# Mutating a minibinder against peptide-methionine (R)-S-oxide reductase

The target was peptide-methionine (R)-S-oxide reductase from Hymenobacteraceae.

Target sequence: MVRNQKIDPTERQQEEGLYTCSRCGEALFEASKKFEVGSGFPSFWEQVGENVQHQPLDTYGRHRIQLLCHQCKQHLGHLFQDGRTPISVRYCINADAIKLQPE

Starting binder sequence: QLHKVVPFSTDNKKREVIIDVDFPLDELPPLRKDGTATVTALMYRKGENEPIAMRSAIVKKKPGSKVLRVKEKFKVGKVDPSLIDEVELVVNN

Structure prediction before any mutation:
Amino acid sequence: MVRNQKIDPTERQQEEGLYTCSRCGEALFEASKKFEVGSGFPSFWEQVGENVQHQPLDTYGRHRIQLLCHQCKQHLGHLFQDGRTPISVRYCINADAIKLQPE
Amino acid sequence: QLHKVVPFSTDNKKREVIIDVDFPLDELPPLRKDGTATVTALMYRKGENEPIAMRSAIVKKKPGSKVLRVKEKFKVGKVDPSLIDEVELVVNN
């Protein structure tokens, strides 16, 4: 992993556990994949499996990718381009849509 | 699901965004069997693609009504409400 171009995991708060859908309990994000962006939104660089559905949303002059829980379709947030992550995207998540389940 | 920009007001002292709008049921996805929907407010600065705040509430339709009234006060935390130019509601069940 190229440390100079990516998030340094040691700079993040090292949370443990699993963020689940607040509506249905589906596993969505590992806490270890969370990183701080300064905006107050929980942000992640990787989903659990394929449990987060991606859906284009091109309304009101905005070109977004909305994120839904694959199981119950709860709106979770959006996917944005972000060069700070290993995969060049950021899952930008509504804190009200997720719950942390400790290990 | 519904995505719609709506009118809003703010309470800067309480750091709230205030929504009071009606949606005809035929504009909405089917409500849950208990008459509820999850409503998410996406709050944007002028010209920006990313929200600066996002909050959700569970809203219940009044029995017998043909509209869902969304009357909610959303706390926006550290965000200065005067920065919010547009609020988009997502209704998703």

All structures and binding outcomes here were predicted by computation, and none was measured in an assay.

## Candidate 1: p.Ala53Leu and p.Ser56Glu

In the starting binder, the first reference, Ala53 grazed target Phe41, while Ser56 hydrogen-bonded to target Asn94 and, through its backbone, Asp96. With both mutated, the predicted outcome for binding was essentially no change.

Leu53 made no lasting contact. Glu56 lost both hydrogen bonds and brought negative charge near Asp96, costs perhaps offset by its new packing against Phe41. Neither mutation was kept.

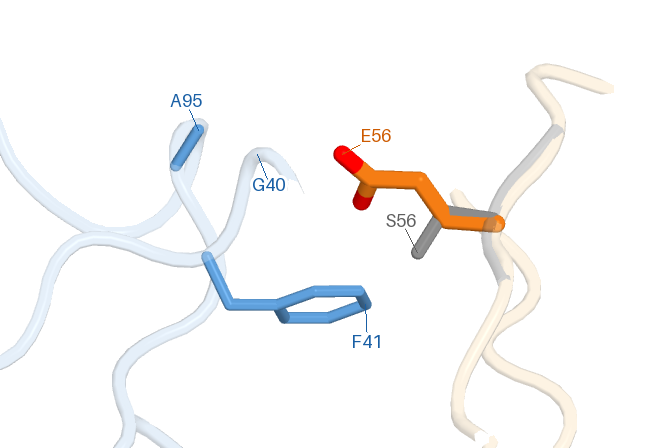
Close-up of p.Ser56Glu, with the old binder overlaid on the new pose, the old side chain gray, the new orange, and target Gly40, Phe41 and Ala95 blue. The close-ups each come from a single predicted structure, whose polar contacts are dashed; the text follows the consensus of the predictions, so the two can differ.

## Candidate 2: p.Arg32Ala and p.Glu86Arg

Binder Arg32 lay near the similarly charged target Arg23, and binder Glu86 formed a salt bridge with target Arg62. The variant was expected to show far weaker binding than the reference.

It could not be placed reliably and was dropped. Reversing the charge facing Arg62 probably turned attraction into repulsion, although neither mutation was tested alone.

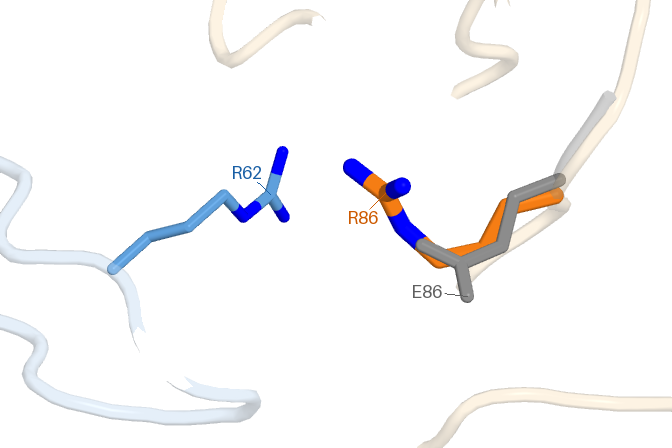
Binder p.Glu86Arg beside target Arg62.

## Candidate 3: p.Gln1Glu and p.Met54Gln

Binder Gln1 hydrogen-bonded to target Gln66, and binder Met54 rested against target Phe41, Cys92, Ile93 and Asn94. The mutations seemed to leave predicted affinity intact, and the reference stayed.

Glu1 kept the hydrogen bond, while Gln54 retained Phe41 and Asn94. A flexible polar side chain of similar length could apparently stand in for methionine.

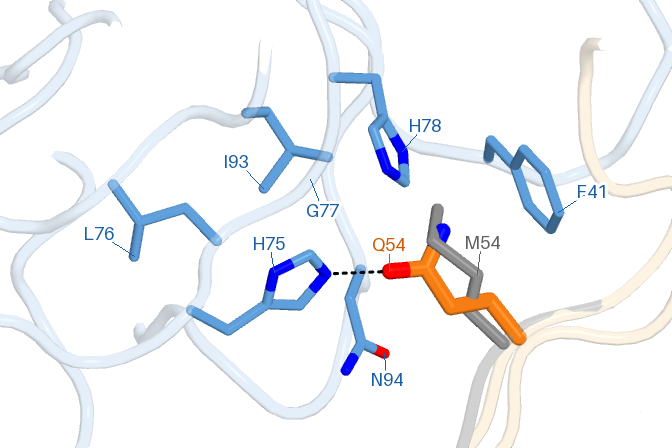
Binder p.Met54Gln among target residues including Phe41, Ile93 and Asn94.

## Candidate 4: p.Lys4Arg and p.Pro51Lys

Binder Lys4 brushed target Tyr60, and the binder's loop residue Pro51 sat against target His78 and Phe80. With these mutations, the complex was predicted to form far less readily, and both were discarded.

No dependable pose emerged. Exchanging a compact, rigid proline for a long, charged lysine beside aromatic rings seemed a likelier cause than the conservative change at position 4.

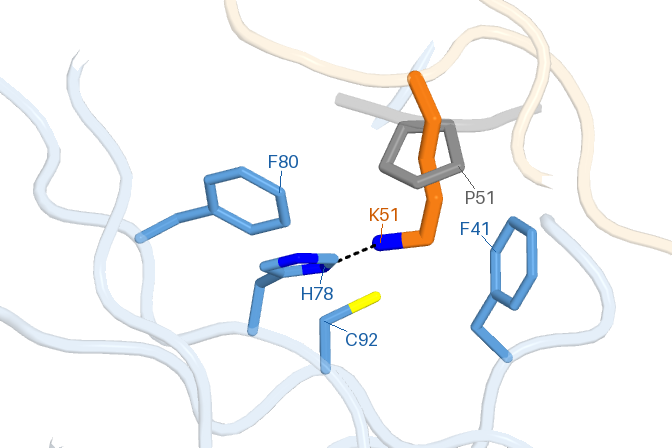
Binder p.Pro51Lys with target Phe41, His78, Phe80 and Cys92.

## Candidate 5: p.Thr40Ser and p.Asn49Met

Binder Thr40 lightly touched target His75 and Asn94. The binder's loop residue Asn49 met target Arg62 and hydrogen-bonded to the His63 backbone. Set against the reference, the variant was a roughly equivalent predicted binder and was not retained.

Ser40 remained marginal, and Met49 kept only Arg62, suggesting that the hydrogen bond was dispensable. Elsewhere, binder Arg32 gained packing with target Arg23, while binder Pro51 lost target Phe80.

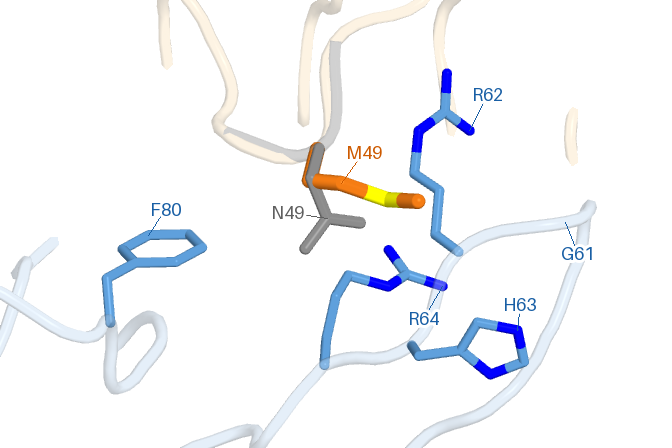
Binder p.Asn49Met beside target Gly61 through Arg64 and Phe80.

## Candidate 6: p.Gln1Tyr and p.Tyr44Met

Binder Gln1 hydrogen-bonded to target Gln66, while binder Tyr44 leaned on target Arg62 and hydrogen-bonded to Arg64. In the variant, the modelled association was about as strong as in the reference, which stayed.

Tyr1 hydrogen-bonded to target Gln55 and covered Gln66, Leu68 and His75. Met44 kept Arg62 but lost the Arg64 bond. Gains at the terminus may have balanced losses elsewhere.

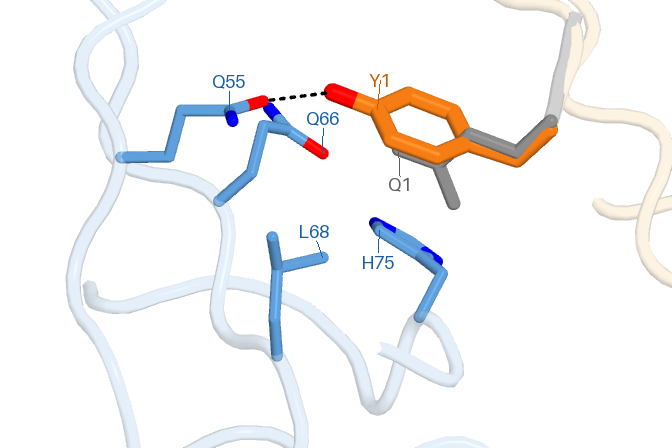
Binder p.Gln1Tyr with target Gln55, Gln66, Leu68 and His75, the old binder overlaid on the new pose.

## Candidate 7: p.Glu50Phe and p.Ile52Val

The binder's loop residue Glu50 lay against target Phe80 and formed a salt bridge with Arg90, while binder Ile52 skimmed target Phe41. The predicted outcome of mutating both was a decline in binding, so neither was kept.

Phe50 contacted target Arg64, His78 and Phe80, and Val52 stayed peripheral. The added packing probably could not repay the lost salt bridge and the contacts shed by neighbouring binder Asn49 and Pro51.

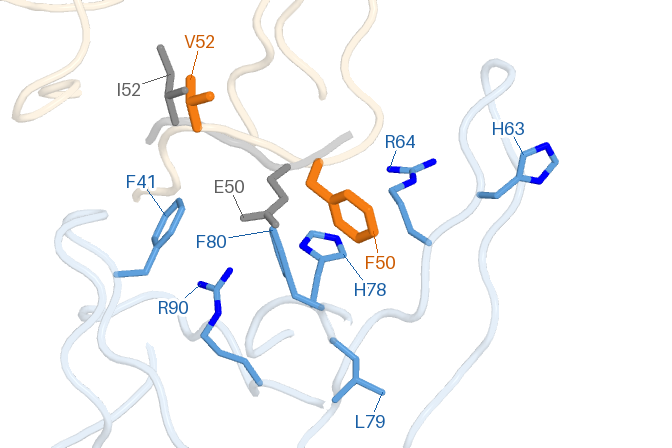
Binder p.Glu50Phe and p.Ile52Val with target residues including Phe41, Arg64, His78, Phe80 and Arg90.

## Candidate 8: p.Glu50Leu and p.Glu86Asn

Binder Glu50 and Glu86 formed salt bridges with target Arg90 and Arg62, respectively, and Glu50 also touched target Phe80. The variant was expected to bind far more weakly than the reference and was dropped.

Its pose was uncertain. Removing two negative charges from a surface facing arginines was a plausible cause, though their shares could not be separated.

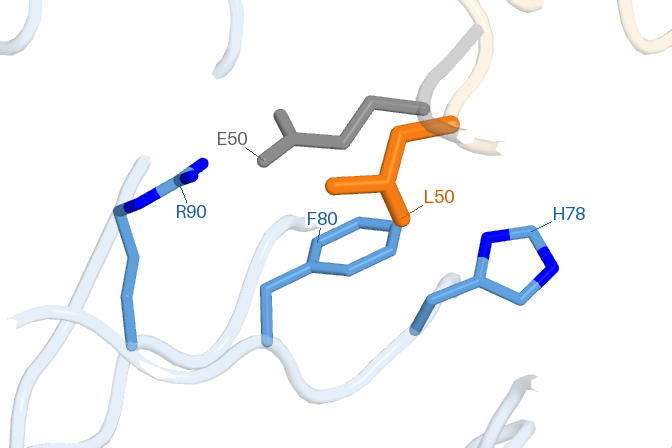
Binder p.Glu50Leu near target His78, Phe80 and Arg90, the variant overlaid on the earlier pose.

## Candidate 9: p.Arg45Leu and p.Ser56Met

The binder's loop residue Arg45 had no persistent target partner, while its strand residue Ser56 hydrogen-bonded to target Asn94 and Asp96. Together the mutations seemed to enhance predicted affinity, and this candidate became the reference.

Unlike the earlier glutamate, Met56 preserved the backbone bond to Asp96 and brought no repelling charge. It also packed against target Gln74 and Asp96. That may explain the gain, although Leu45, still without a partner, could have helped indirectly.

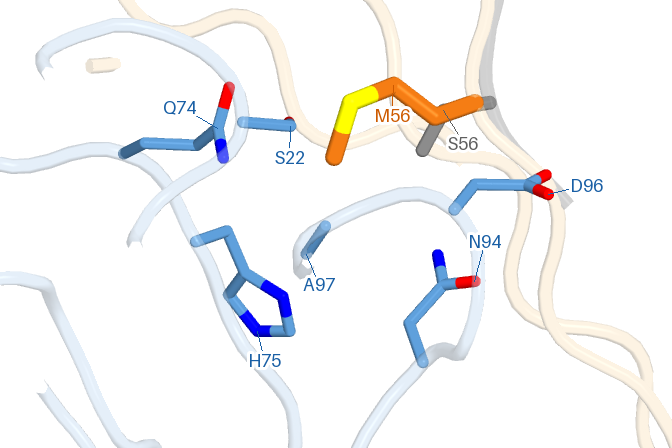
Binder p.Ser56Met among target residues including Gln74, Asn94, Asp96 and Ala97.

## Candidate 10: p.Glu88Gln and p.Asn92Ser

Binder Glu88 touched target Tyr60 and formed a salt bridge with Arg64. On the same binder strand, Asn92 hydrogen-bonded to the backbone of target Lys73. Against the reference, the variant was a far weaker predicted binder and was discarded.

Gln88 hydrogen-bonded to Arg64, and Ser92 met target His75. The pose shifted, breaking the backbone bonds from binder His3 and Val5 to Tyr60. The salt bridge may have held the binder in register.

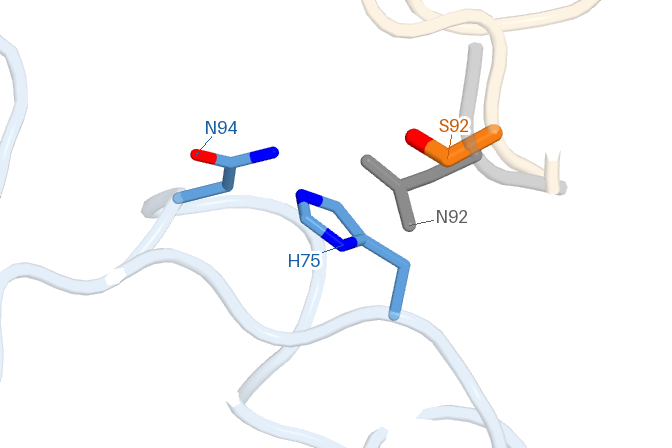
Binder p.Asn92Ser with target His75 and Asn94, the old binder overlaid on the new pose.

## Candidate 11: p.Val5Tyr and p.Thr38Asn

Binder Val5 held target Tyr60 through packing and a backbone hydrogen bond, while binder Thr38 hydrogen-bonded to target Arg23. In the variant, the computed association was far weaker than in the reference, which stayed.

No reliable arrangement was found. A bulky tyrosine may have crowded the close backbone approach to Tyr60, but a cost from Asn38 could not be excluded.

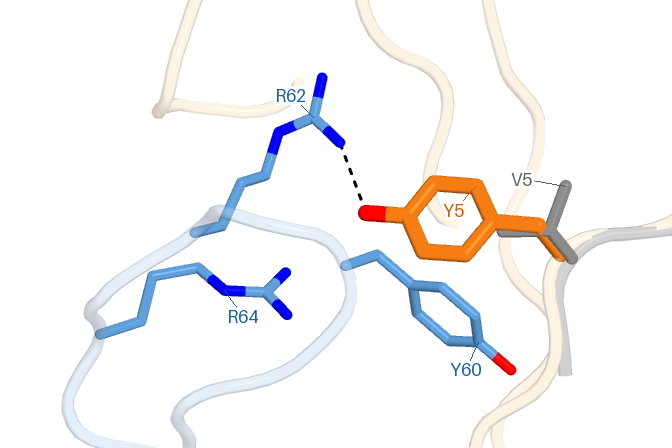
Binder p.Val5Tyr beside target Tyr60, Arg62 and Arg64.

## Candidate 12: p.Met54Phe and p.Glu86Asp

Binder Met54 contacted target Phe41, Cys92, Ile93 and Asn94, and binder Glu86 paired with target Arg62. The predicted outcome of these mutations was a large decline in binding, and both were dropped.

Phe54 met target Phe41, Gly77 and Asn94, and Asp86 kept the salt bridge. However, binder His3 and Glu88 lost contacts with target Tyr60, as did binder Leu42 with target His78. The rigid ring, the shorter acid or both may have strained the fit.

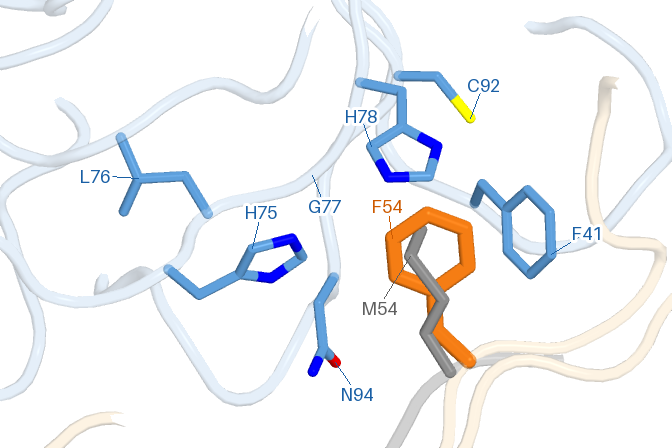
Binder p.Met54Phe among target residues including Phe41, Gly77, Cys92 and Asn94.

## Candidate 13: p.Asn49Gln and p.Met56His

Binder Asn49 hydrogen-bonded to the backbone of target His63, while binder Met56 engaged target Gln74 and Asp96. The mutations seemed to leave computed affinity about the same and were not carried forward.

Gln49 rested on target Arg62. His56 kept the backbone bond to Asp96, added another hydrogen bond there, and lay against target Asp96 and Ala97. Contact around Asp96, shared with methionine, perhaps mattered more than reaching Gln74.

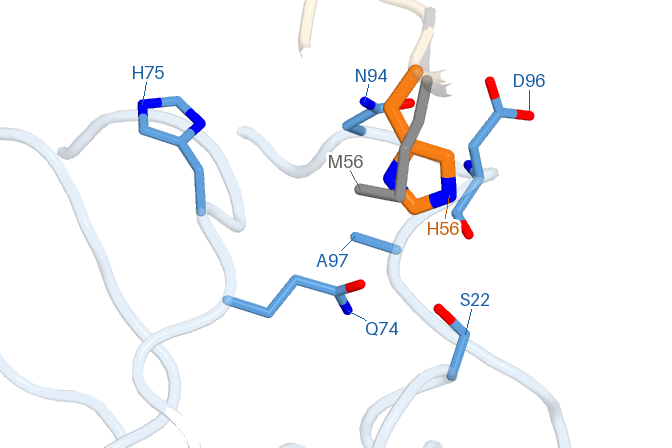
Binder p.Met56His with target residues including Gln74, Asp96 and Ala97.

## Candidate 14: p.Ile52Leu and p.Glu88Gln

Binder Ile52 only grazed target Phe41, whereas binder Glu88 touched target Tyr60 and paired with Arg64. With both mutations, the complex was predicted to form far less readily, so the reference stayed.

Leu52 had no stable contact, and Gln88 replaced the salt bridge with a hydrogen bond. As in candidate 10, the binder moved and lost its backbone bonds to Tyr60. The repetition pointed to the missing charge at position 88.

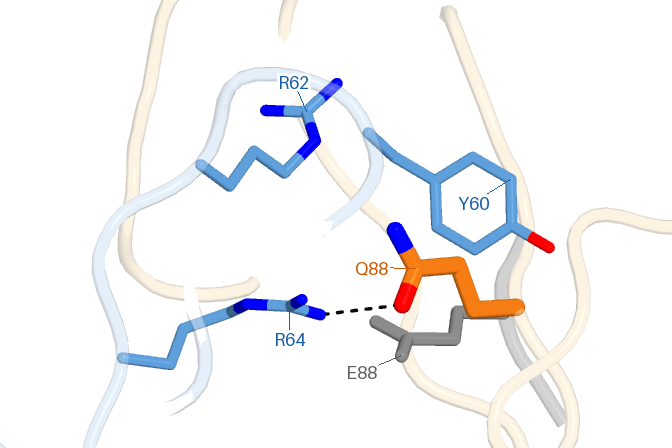
Binder p.Glu88Gln with target Tyr60, Arg62 and Arg64, the old binder overlaid on the new pose.

## Candidate 15: p.Tyr44His and p.Glu48Tyr

Binder Tyr44 contacted target Arg62 and Arg64, and the backbone of binder Glu48 hydrogen-bonded to Arg62. The variant was expected to show far weaker binding than the reference and was discarded.

His44 kept Arg62 but lost the Arg64 hydrogen bond, while Tyr48 scarcely reached Arg62. Since Met44 had lost the same bond without a net penalty, suspicion fell on loop position 48, although Tyr1 might have masked a cost in that earlier candidate.

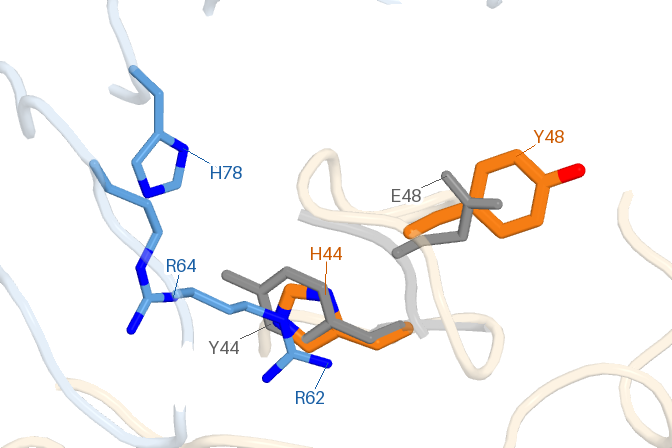
Binder p.Tyr44His and p.Glu48Tyr near target Arg62, Arg64 and His78.

## Candidate 16: p.Leu42Ile and p.Val67Ile

Of these two binder strand residues, Leu42 sat against target His78 and Val67 had no regular target contact. Set against the reference, the variant was a stronger predicted binder and replaced it.

Ile42 still met His78 and Ile67 gained no partner, so the contacts did not explain the improvement. Isoleucine suits strands and may have steadied the fold.

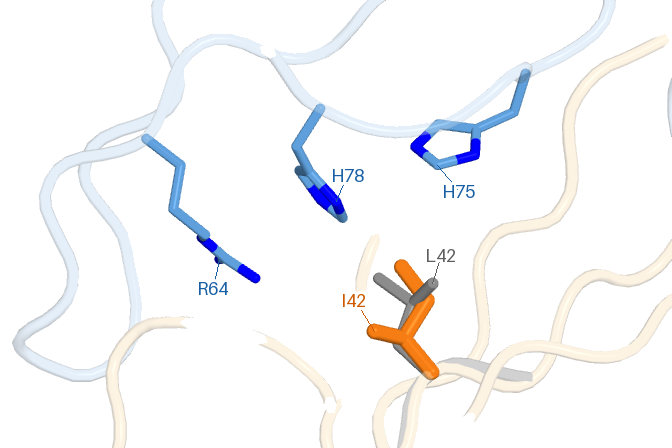
Binder p.Leu42Ile beside target Arg64, His75 and His78.

## Candidate 17: p.Glu50Gln and p.Asn92Asp

Binder Glu50 touched target Phe80 and paired with Arg90, while binder Asn92 hydrogen-bonded to target Arg23 and Lys73. In the variant, the modelled association was far weaker than in the reference, and neither mutation was kept.

Gln50 retained Phe80 but only hydrogen-bonded to Arg90. Asp92 gained a salt bridge with Arg23 but, lacking an amide donor, lost the bond to the Lys73 backbone. The new bridge apparently could not make up for one or both losses.

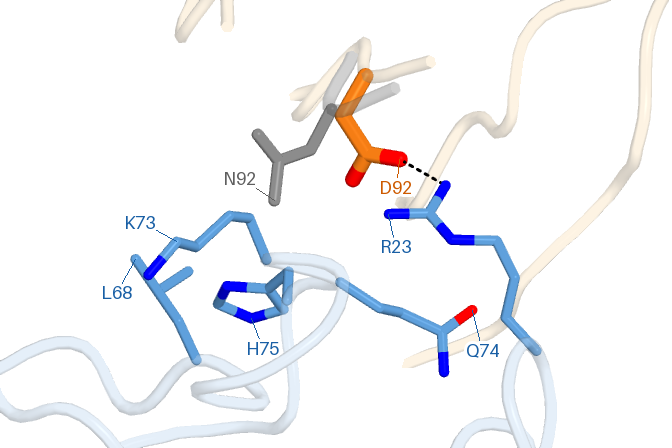
Binder p.Asn92Asp with target residues including Arg23, Lys73 and His75.

## Candidate 18: p.Thr38His and p.Asn49Tyr

In the current reference, binder Thr38 only brushed target Arg23 and Gln74, as binder Asn49 did target Arg62, His63, Arg64 and Phe80. The mutations seemed to enhance predicted affinity, and both were kept.

His38 lay against Arg23 and hydrogen-bonded to it. Tyr49 turned its light touches into packing and hydrogen-bonded to the His63 backbone. The larger rings probably filled gaps at the interface, though neither could be credited alone.

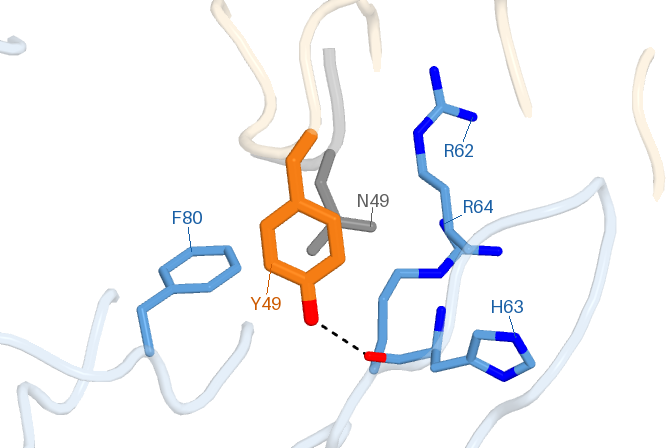
Binder p.Asn49Tyr with target Arg62, His63, Arg64 and Phe80.

## The final design

Candidate 18 was the best overall, with far better predicted binding than the start. It carried p.Thr38His, p.Leu42Ile, p.Arg45Leu, p.Asn49Tyr, p.Ser56Met and p.Val67Ile.

Final binder sequence: QLHKVVPFSTDNKKREVIIDVDFPLDELPPLRKDGTAHVTAIMYLKGEYEPIAMRMAIVKKKPGSKILRVKEKFKVGKVDPSLIDEVELVVNN

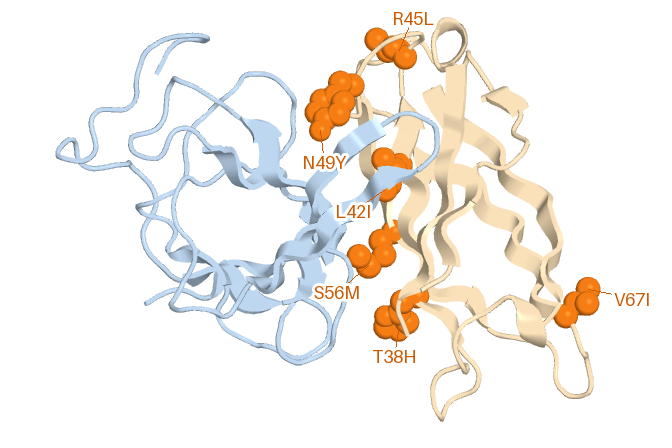
The whole final complex, with the target pale blue, the binder pale orange and side chains that differ from the start as orange spheres.

## What the predictions favored

The predictions favored glutamates at binder positions 50, 86 and 88, facing target Arg90, Arg62 and Arg64. Every candidate that changed one fared worse, even with glutamine or aspartate, although each carried a second mutation. More tentatively, they favored keeping binder Val5 against target Tyr60, binder Glu48 and Pro51 in the loop facing target Arg62 and Phe80, and binder Asn92 as a donor to the target Lys73 backbone.

Predicted gains came with larger, uncharged side chains around these anchors: binder His38 at target Arg23, binder Tyr49 across target Arg62 through Arg64 and Phe80, and binder Met56 at target Asp96, where histidine seemed comparable. Binder Ile42, Leu45 and Ile67 accompanied gains without an evident contact explanation. Binder position 54, against target Phe41, appeared to suit flexible methionine or glutamine.

The predictions argued against giving up the glutamates' salt bridges, even for extra packing, and less certainly against lysine at binder position 51 or bulky aromatic rings at positions 5, 48 and 54.